Scientist: How does a small protein grip a mostly helical surface where hydrophobic side chains lie among acids, lysines and hydroxyl groups? That is the problem at this site on a SiaC family regulatory phosphoprotein domain-containing protein from Bacteroidota.

The target sequence, possibly one domain of the protein, is: MENLHLEGSAKTPSIHFDAISGKLELKGRSIPENSVEFYKPLNDWIDAYGKEPIAETSVDVKLEYFNTSSSKCILDLFKKLEAISGSKTNVTVNWYFEEDDEDMEEAGQDYQAIISLPFKIIEVEEI

The starting 64-residue minibinder is: GPITKENALEAAVFLKQDLRDKYGKDNEKVITIISTFRSLVAADPANYKEVYETAESILKALAQ

The two are predicted to dock like this:
Amino acid sequence: MENLHLEGSAKTPSIHFDAISGKLELKGRSIPENSVEFYKPLNDWIDAYGKEPIAETSVDVKLEYFNTSSSKCILDLFKKLEAISGSKTNVTVNWYFEEDDEDMEEAGQDYQAIISLPFKIIEVEEI
Amino acid sequence: GPITKENALEAAVFLKQDLRDKYGKDNEKVITIISTFRSLVAADPANYKEVYETAESILKALAQ
Repeated sequence: MENLHLEGSAKTPSIHFDAISGKLELKGRSIPENSVEFYKPLNDWIDAYGKEPIAETSVDVKLEYFNTSSSKCILDLFKKLEAISGSKTNVTVNWYFEEDDEDMEEAGQDYQAIISLPFKIIEVEEI
Repeated sequence: GPITKENALEAAVFLKQDLRDKYGKDNEKVITIISTFRSLVAADPANYKEVYETAESILKALAQ
């Protein structure tokens, strides 16, 4: 299946979902004007990928910031990843936060407490 | 239906982000109040609405 590539902007993260490597990346800022519309192609891609995934799927979330509407879409994205995880693929989430970004660290911890997937919270100097 | 730990934590995620969006994520008082909200909801998820309303009231007063 084809990879998903969306260029980042001041208001939307870059998206790189690779079915061959099983590496899924979101990077940047998520403050889209219509979060449901922005995240729809990501959700559609995950649904299609989940039919015949690679054995190991890693999801790198490298968000500098996200707004309220994105927080709901991100949760829905994680729940979709939970749904595909199991017999065909093992999904791990890697949540990155900048040193001293307590809000982004807390957000990762909140999702980790809700989501049953392996969920790592990783400090970096810069996203 | 009844409040479960899971659905209370989900609601709390959205409500904390809403407070950040409304009142500003970078202010130290906002950060402290949000962190306190998180701690209180973790201790008793069933009361997330009351904790949110209290946090919002304090933040609203501080934004004046």

Colleague: It has to cover nonpolar surface while finding partners for the polar groups. All structures and binding effects here are computed, not measured, and may be mistaken. Each trial makes one binder mutation in the baseline, the best design so far.

Scientist: Does the S35R variant show enhanced affinity over the starting baseline?

Colleague: No, predicted affinity is diminished. Binder S35, in helix 2, has no stable target contact, and with arginine the binder cannot be placed reliably. The contacts don't explain the loss.

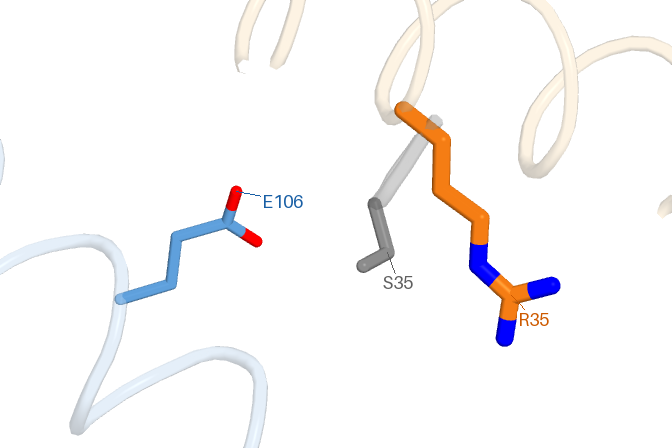
S35R near target E106, with the old side chain gray, the new one orange and target residues blue. The close-ups each come from a single predicted structure, whose polar contacts are dashed; the description keeps to bonds found in a majority of the models.

Scientist: Can you help me understand how K16G affects recognition of the target?

Colleague: Predicted recognition suffers. Binder K16, in helix 1, forms salt bridges with target E106 and D110, while the variant's placement is uncertain. Glycine removes that charge and may also loosen the helix.

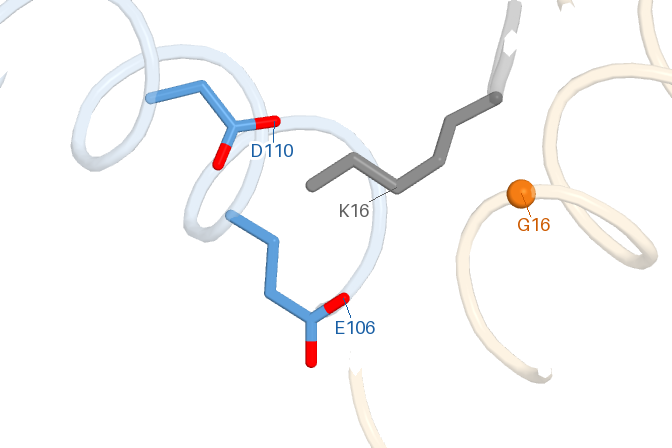
K16G with target E106 and D110.

Scientist: Should I expect I31N to leave binding intact, or change it?

Colleague: Expect a change for the worse. Binder I31, in helix 2, makes no lasting contact with the target, and asparagine yields no dependable complex. A polar group might disturb the binder's own packing, but that is conjecture.

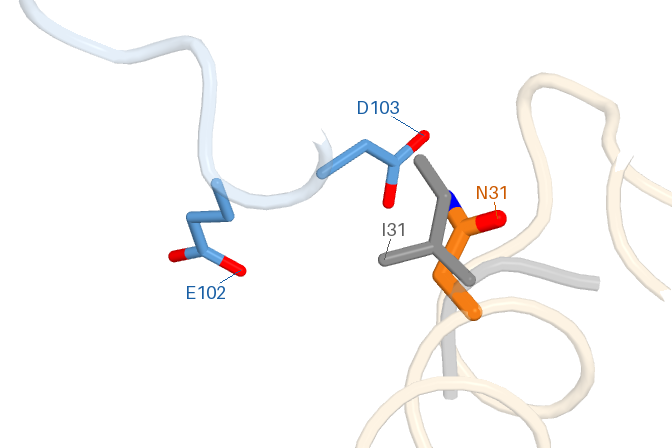
I31N with target E102 and D103.

Scientist: Is binding better after I34M, or not?

Colleague: No, it's predicted to be worse. Binder I34, also in helix 2, only grazes target E106, and the methionine variant has no clear binding position. So faint a contact offers little explanation.

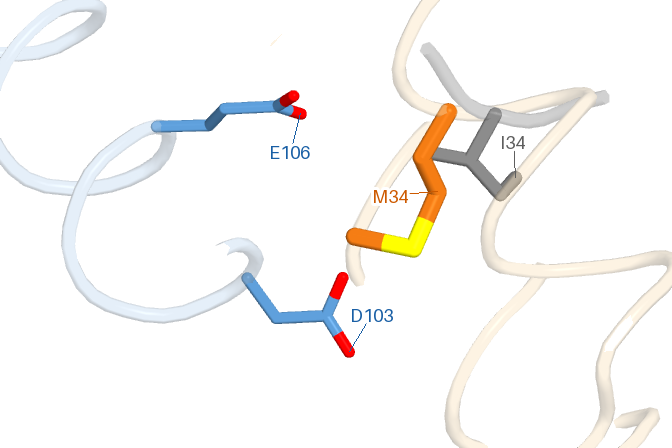
I34M with target D103 and E106.

Scientist: Is D18R harmful or helpful to the complex?

Colleague: Harmful, in the prediction. Binder D18, in helix 1, rests against target T68 and hydrogen-bonds to it through its own backbone. Arginine leaves the arrangement uncertain, perhaps because a long side chain fits poorly there.

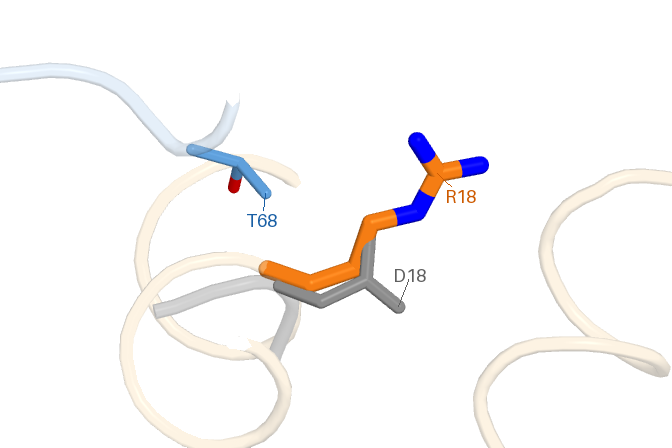
D18R with target T68.

Scientist: Does E6R enhance affinity over the baseline?

Colleague: Yes, predicted affinity is enhanced. Binder E6, in helix 1, just brushes target I114, whereas arginine forms a salt bridge with target E82, apparently outweighing repulsion from nearby target K79. Elsewhere, binder Q17 trades its contacts with target F66 for a hydrogen bond to target S71, binder R38 gains a salt bridge with target D110, and binder V13 loses contact with target Y111. E6R joins the baseline.

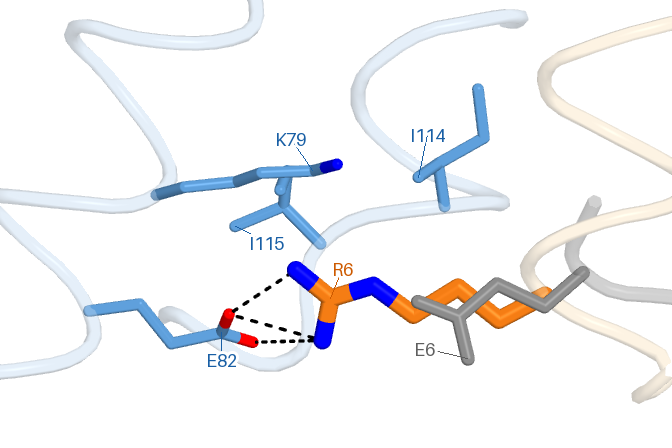
E6R with target K79, E82, I114 and I115.

Scientist: What does K25M do to recognition?

Colleague: Modelled recognition suffers badly. Binder K25 sits in a loop with no consistent target partner in this baseline, and the variant cannot be placed with confidence. Its charge may attract the target's acids from a distance, but direct contacts give no explanation.

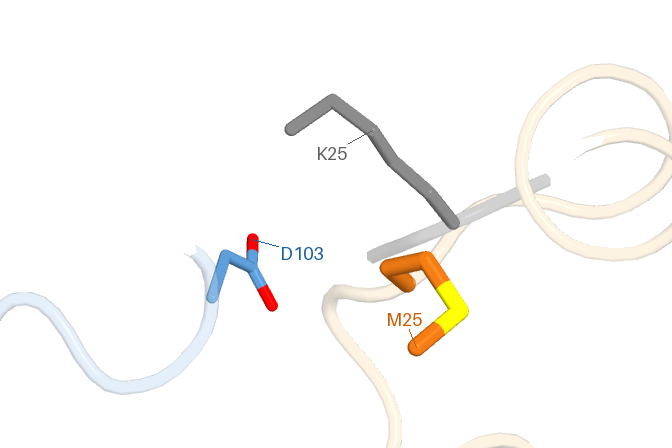
K25M with target D103.

Scientist: Would R6V leave binding intact, or change it?

Colleague: It is predicted to change it greatly, for the worse. Short, neutral valine cannot replace the salt bridge from binder R6 to target E82, which may be why no reliable complex emerges.

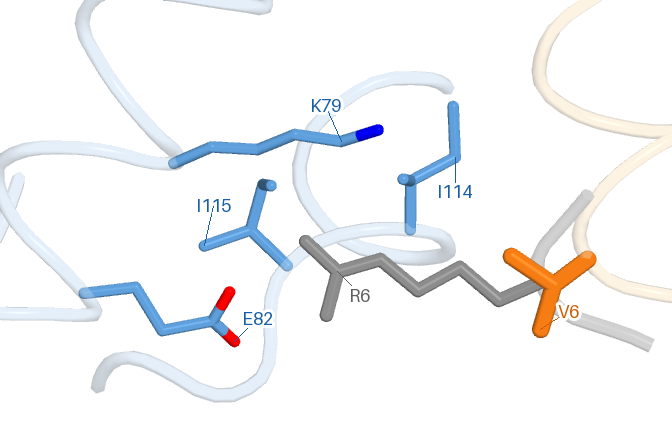
R6V with target K79, E82, I114 and I115.

Scientist: Is binding better after Q17D, or not?

Colleague: Far better, the prediction says. In helix 1, aspartate keeps glutamine's hydrogen bond to target S71 and also settles against target T68. Binder K25 gains a salt bridge with target D103, though binder K16 loses its packing against target E106. The shorter side chain may seat the helix better on this polar patch. Q17D is carried forward with E6R.

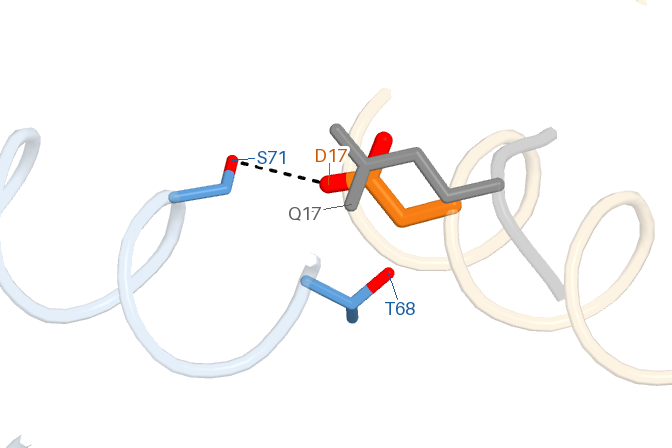
Q17D with target T68 and S71.

Scientist: Does R38M harm or help the complex?

Colleague: It severely harms predicted binding. From helix 2, binder R38 lies against target E106 and forms salt bridges with target E106 and D110. Methionine offers length without charge and gives no trustworthy placement, suggesting that the charge pairing matters.

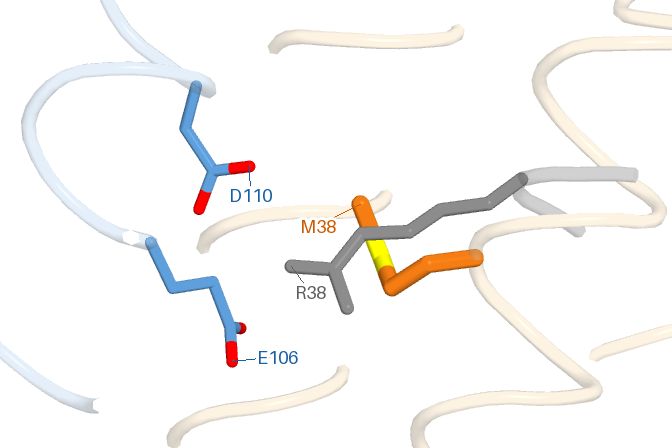
R38M with target E106 and D110.

Scientist: Does the D17T variant show enhanced affinity over the baseline?

Colleague: No, computed affinity is diminished. Threonine still touches target T68 but loses the hydrogen bond to target S71, and binder R38 no longer packs against target E106. Glutamine offers the bond and threonine the packing, so aspartate's advantage may lie in combining them.

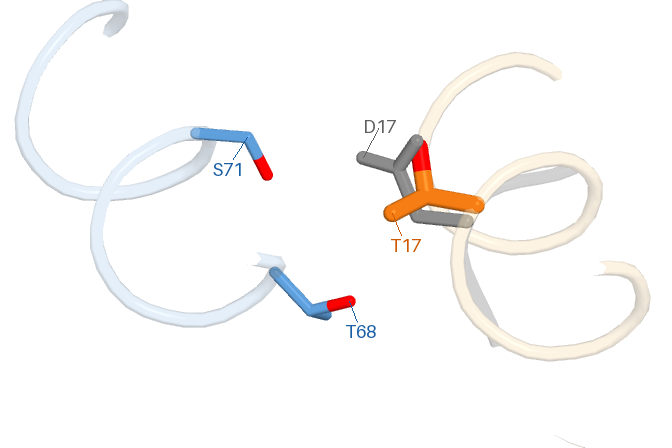
D17T with target T68 and S71.

Scientist: I wonder how E10I affects recognition.

Colleague: Predicted recognition suffers greatly. Binder E10, in helix 1, lies against target L75 and I114 and forms a salt bridge with target K79. Isoleucine keeps the nonpolar contacts but loses the bridge, which points to charge as the missing ingredient.

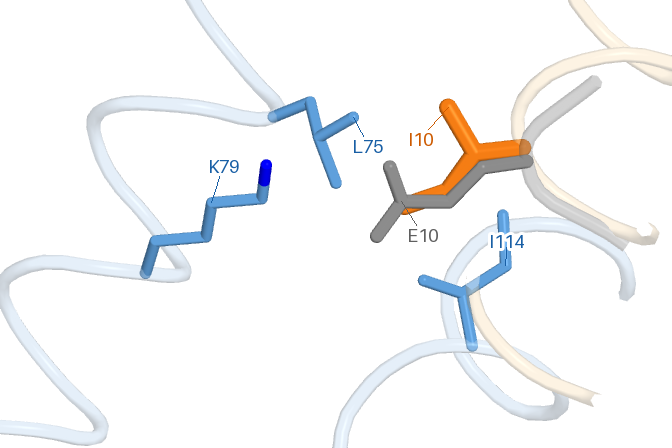
E10I with target L75, K79 and I114.

Scientist: Should I expect R6E to preserve binding, or change it?

Colleague: Expect much worse binding. Restoring the original glutamate replaces binder R6's salt bridge to target E82 with possible repulsion, and the binder's position becomes uncertain. Arginine seems to matter even with binder D17 present.

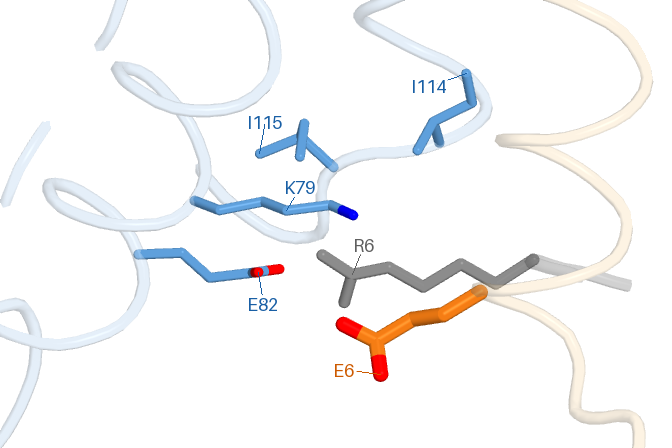
R6E, laid onto the earlier design's pose, with target K79, E82, I114 and I115.

Scientist: Is binding better after R6L, or not?

Colleague: No, it's computed to be far worse, with no convincing bound arrangement. Leucine might seem suited to nearby target I114, but like valine and glutamate it cannot form arginine's salt bridge with target E82.

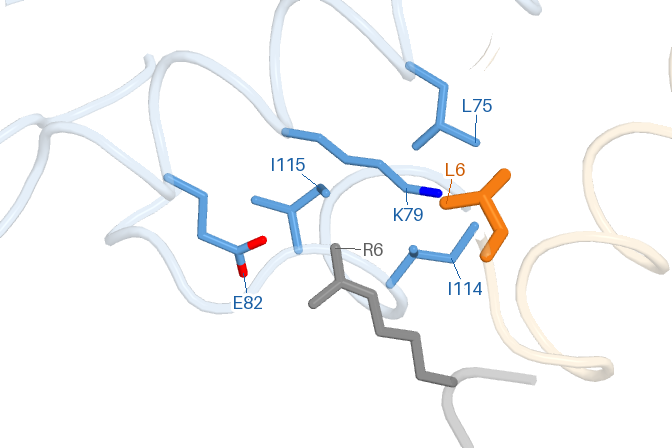
R6L, laid onto the earlier design's pose, with target L75, K79, E82, I114 and I115.

Scientist: Is D18M harmful or helpful?

Colleague: Harmful, as modelled. Binder D18 now only skims target T68 and K72. Methionine keeps just the light touch on T68, while binder F14 loses its packing against target K72 and L75. Since arginine also fares worse, a short acid here may help keep neighboring residues seated.

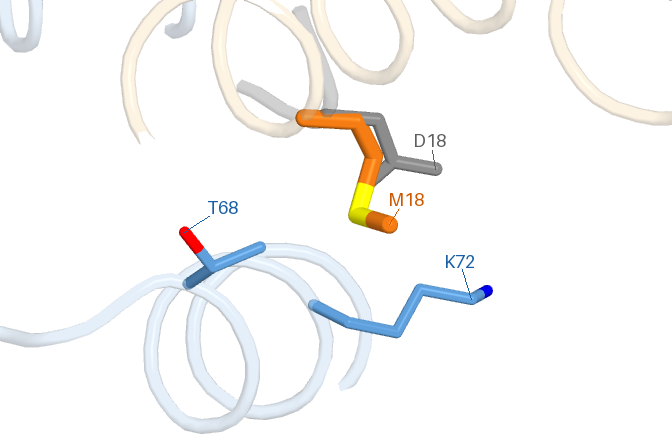
D18M with target T68 and K72.

Scientist: Does V13M enhance affinity over the baseline?

Colleague: Yes, modelled affinity is enhanced. Binder V13, in helix 1, rests only on target D110, while methionine also reaches target Y111 and I114. Its longer, flexible side chain probably covers nonpolar surface that valine leaves open. V13M enters the baseline.

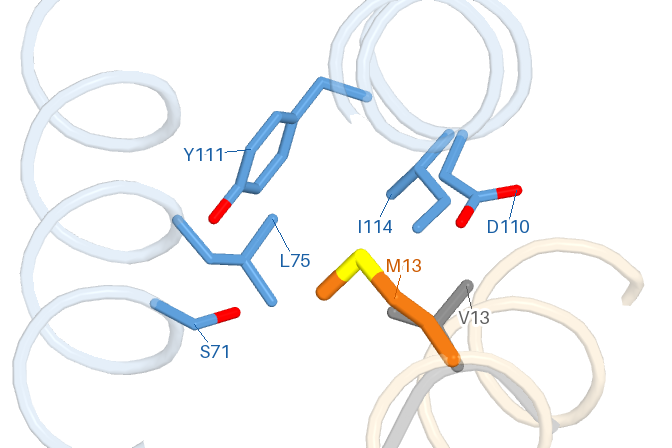
V13M with target S71, L75, D110, Y111 and I114.

Scientist: How does K16A affect recognition of the target?

Colleague: Predicted recognition suffers heavily. Binder K16's salt bridges with target E106 and D110 disappear, and alanine makes no persistent contact. Alanine favors helices, so lost charge pairing is the likeliest cause shared with the glycine trial.

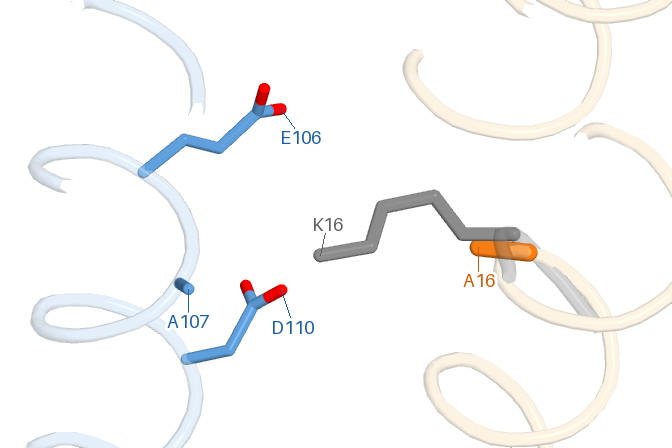
K16A with target E106, A107 and D110.

Scientist: Which design comes out best overall?

Colleague: The one carrying E6R, V13M and Q17D. It is predicted to bind far better than the start, with a confidently modelled interface.

Its sequence is: GPITKRNALEAAMFLKDDLRDKYGKDNEKVITIISTFRSLVAADPANYKEVYETAESILKALAQ

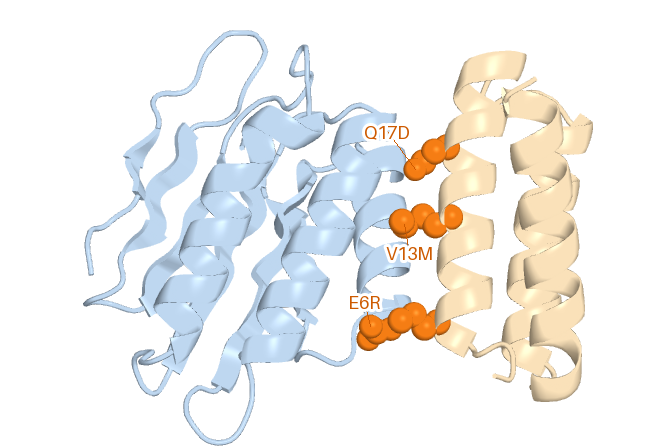
The whole final complex, with the target pale blue, the binder pale orange and the side chains changed by E6R, V13M and Q17D as orange spheres.

Scientist: So what does this target want from a binder?

Colleague: The predictions favor a helix with nonpolar contacts flanked by matched charges. Binder L9, M13 and F14 cover the surface around target L75, Y111 and I114, with methionine preferred to valine at position 13. On one side, binder R6 pairs with target E82 and binder E10 with target K79. On the other, binder K16, R20, K25 and R38 meet the acidic patch of target D103, E106 and D110. Near target T68 and S71, short acids are favored at binder positions 17 and 18, while binder D21 hydrogen-bonds to target T68. The roles of binder L9, F14, R20 and D21 rest on modelled contacts alone.

The predictions argue against removing the charge at binder positions 6, 10, 16, 25 or 38, even where hydrophobic surface lies close by, and against long side chains at position 18. They also warn against assuming that a residue with little target contact is free to change, since the mutations at binder I31, I34 and S35 all weaken predicted binding.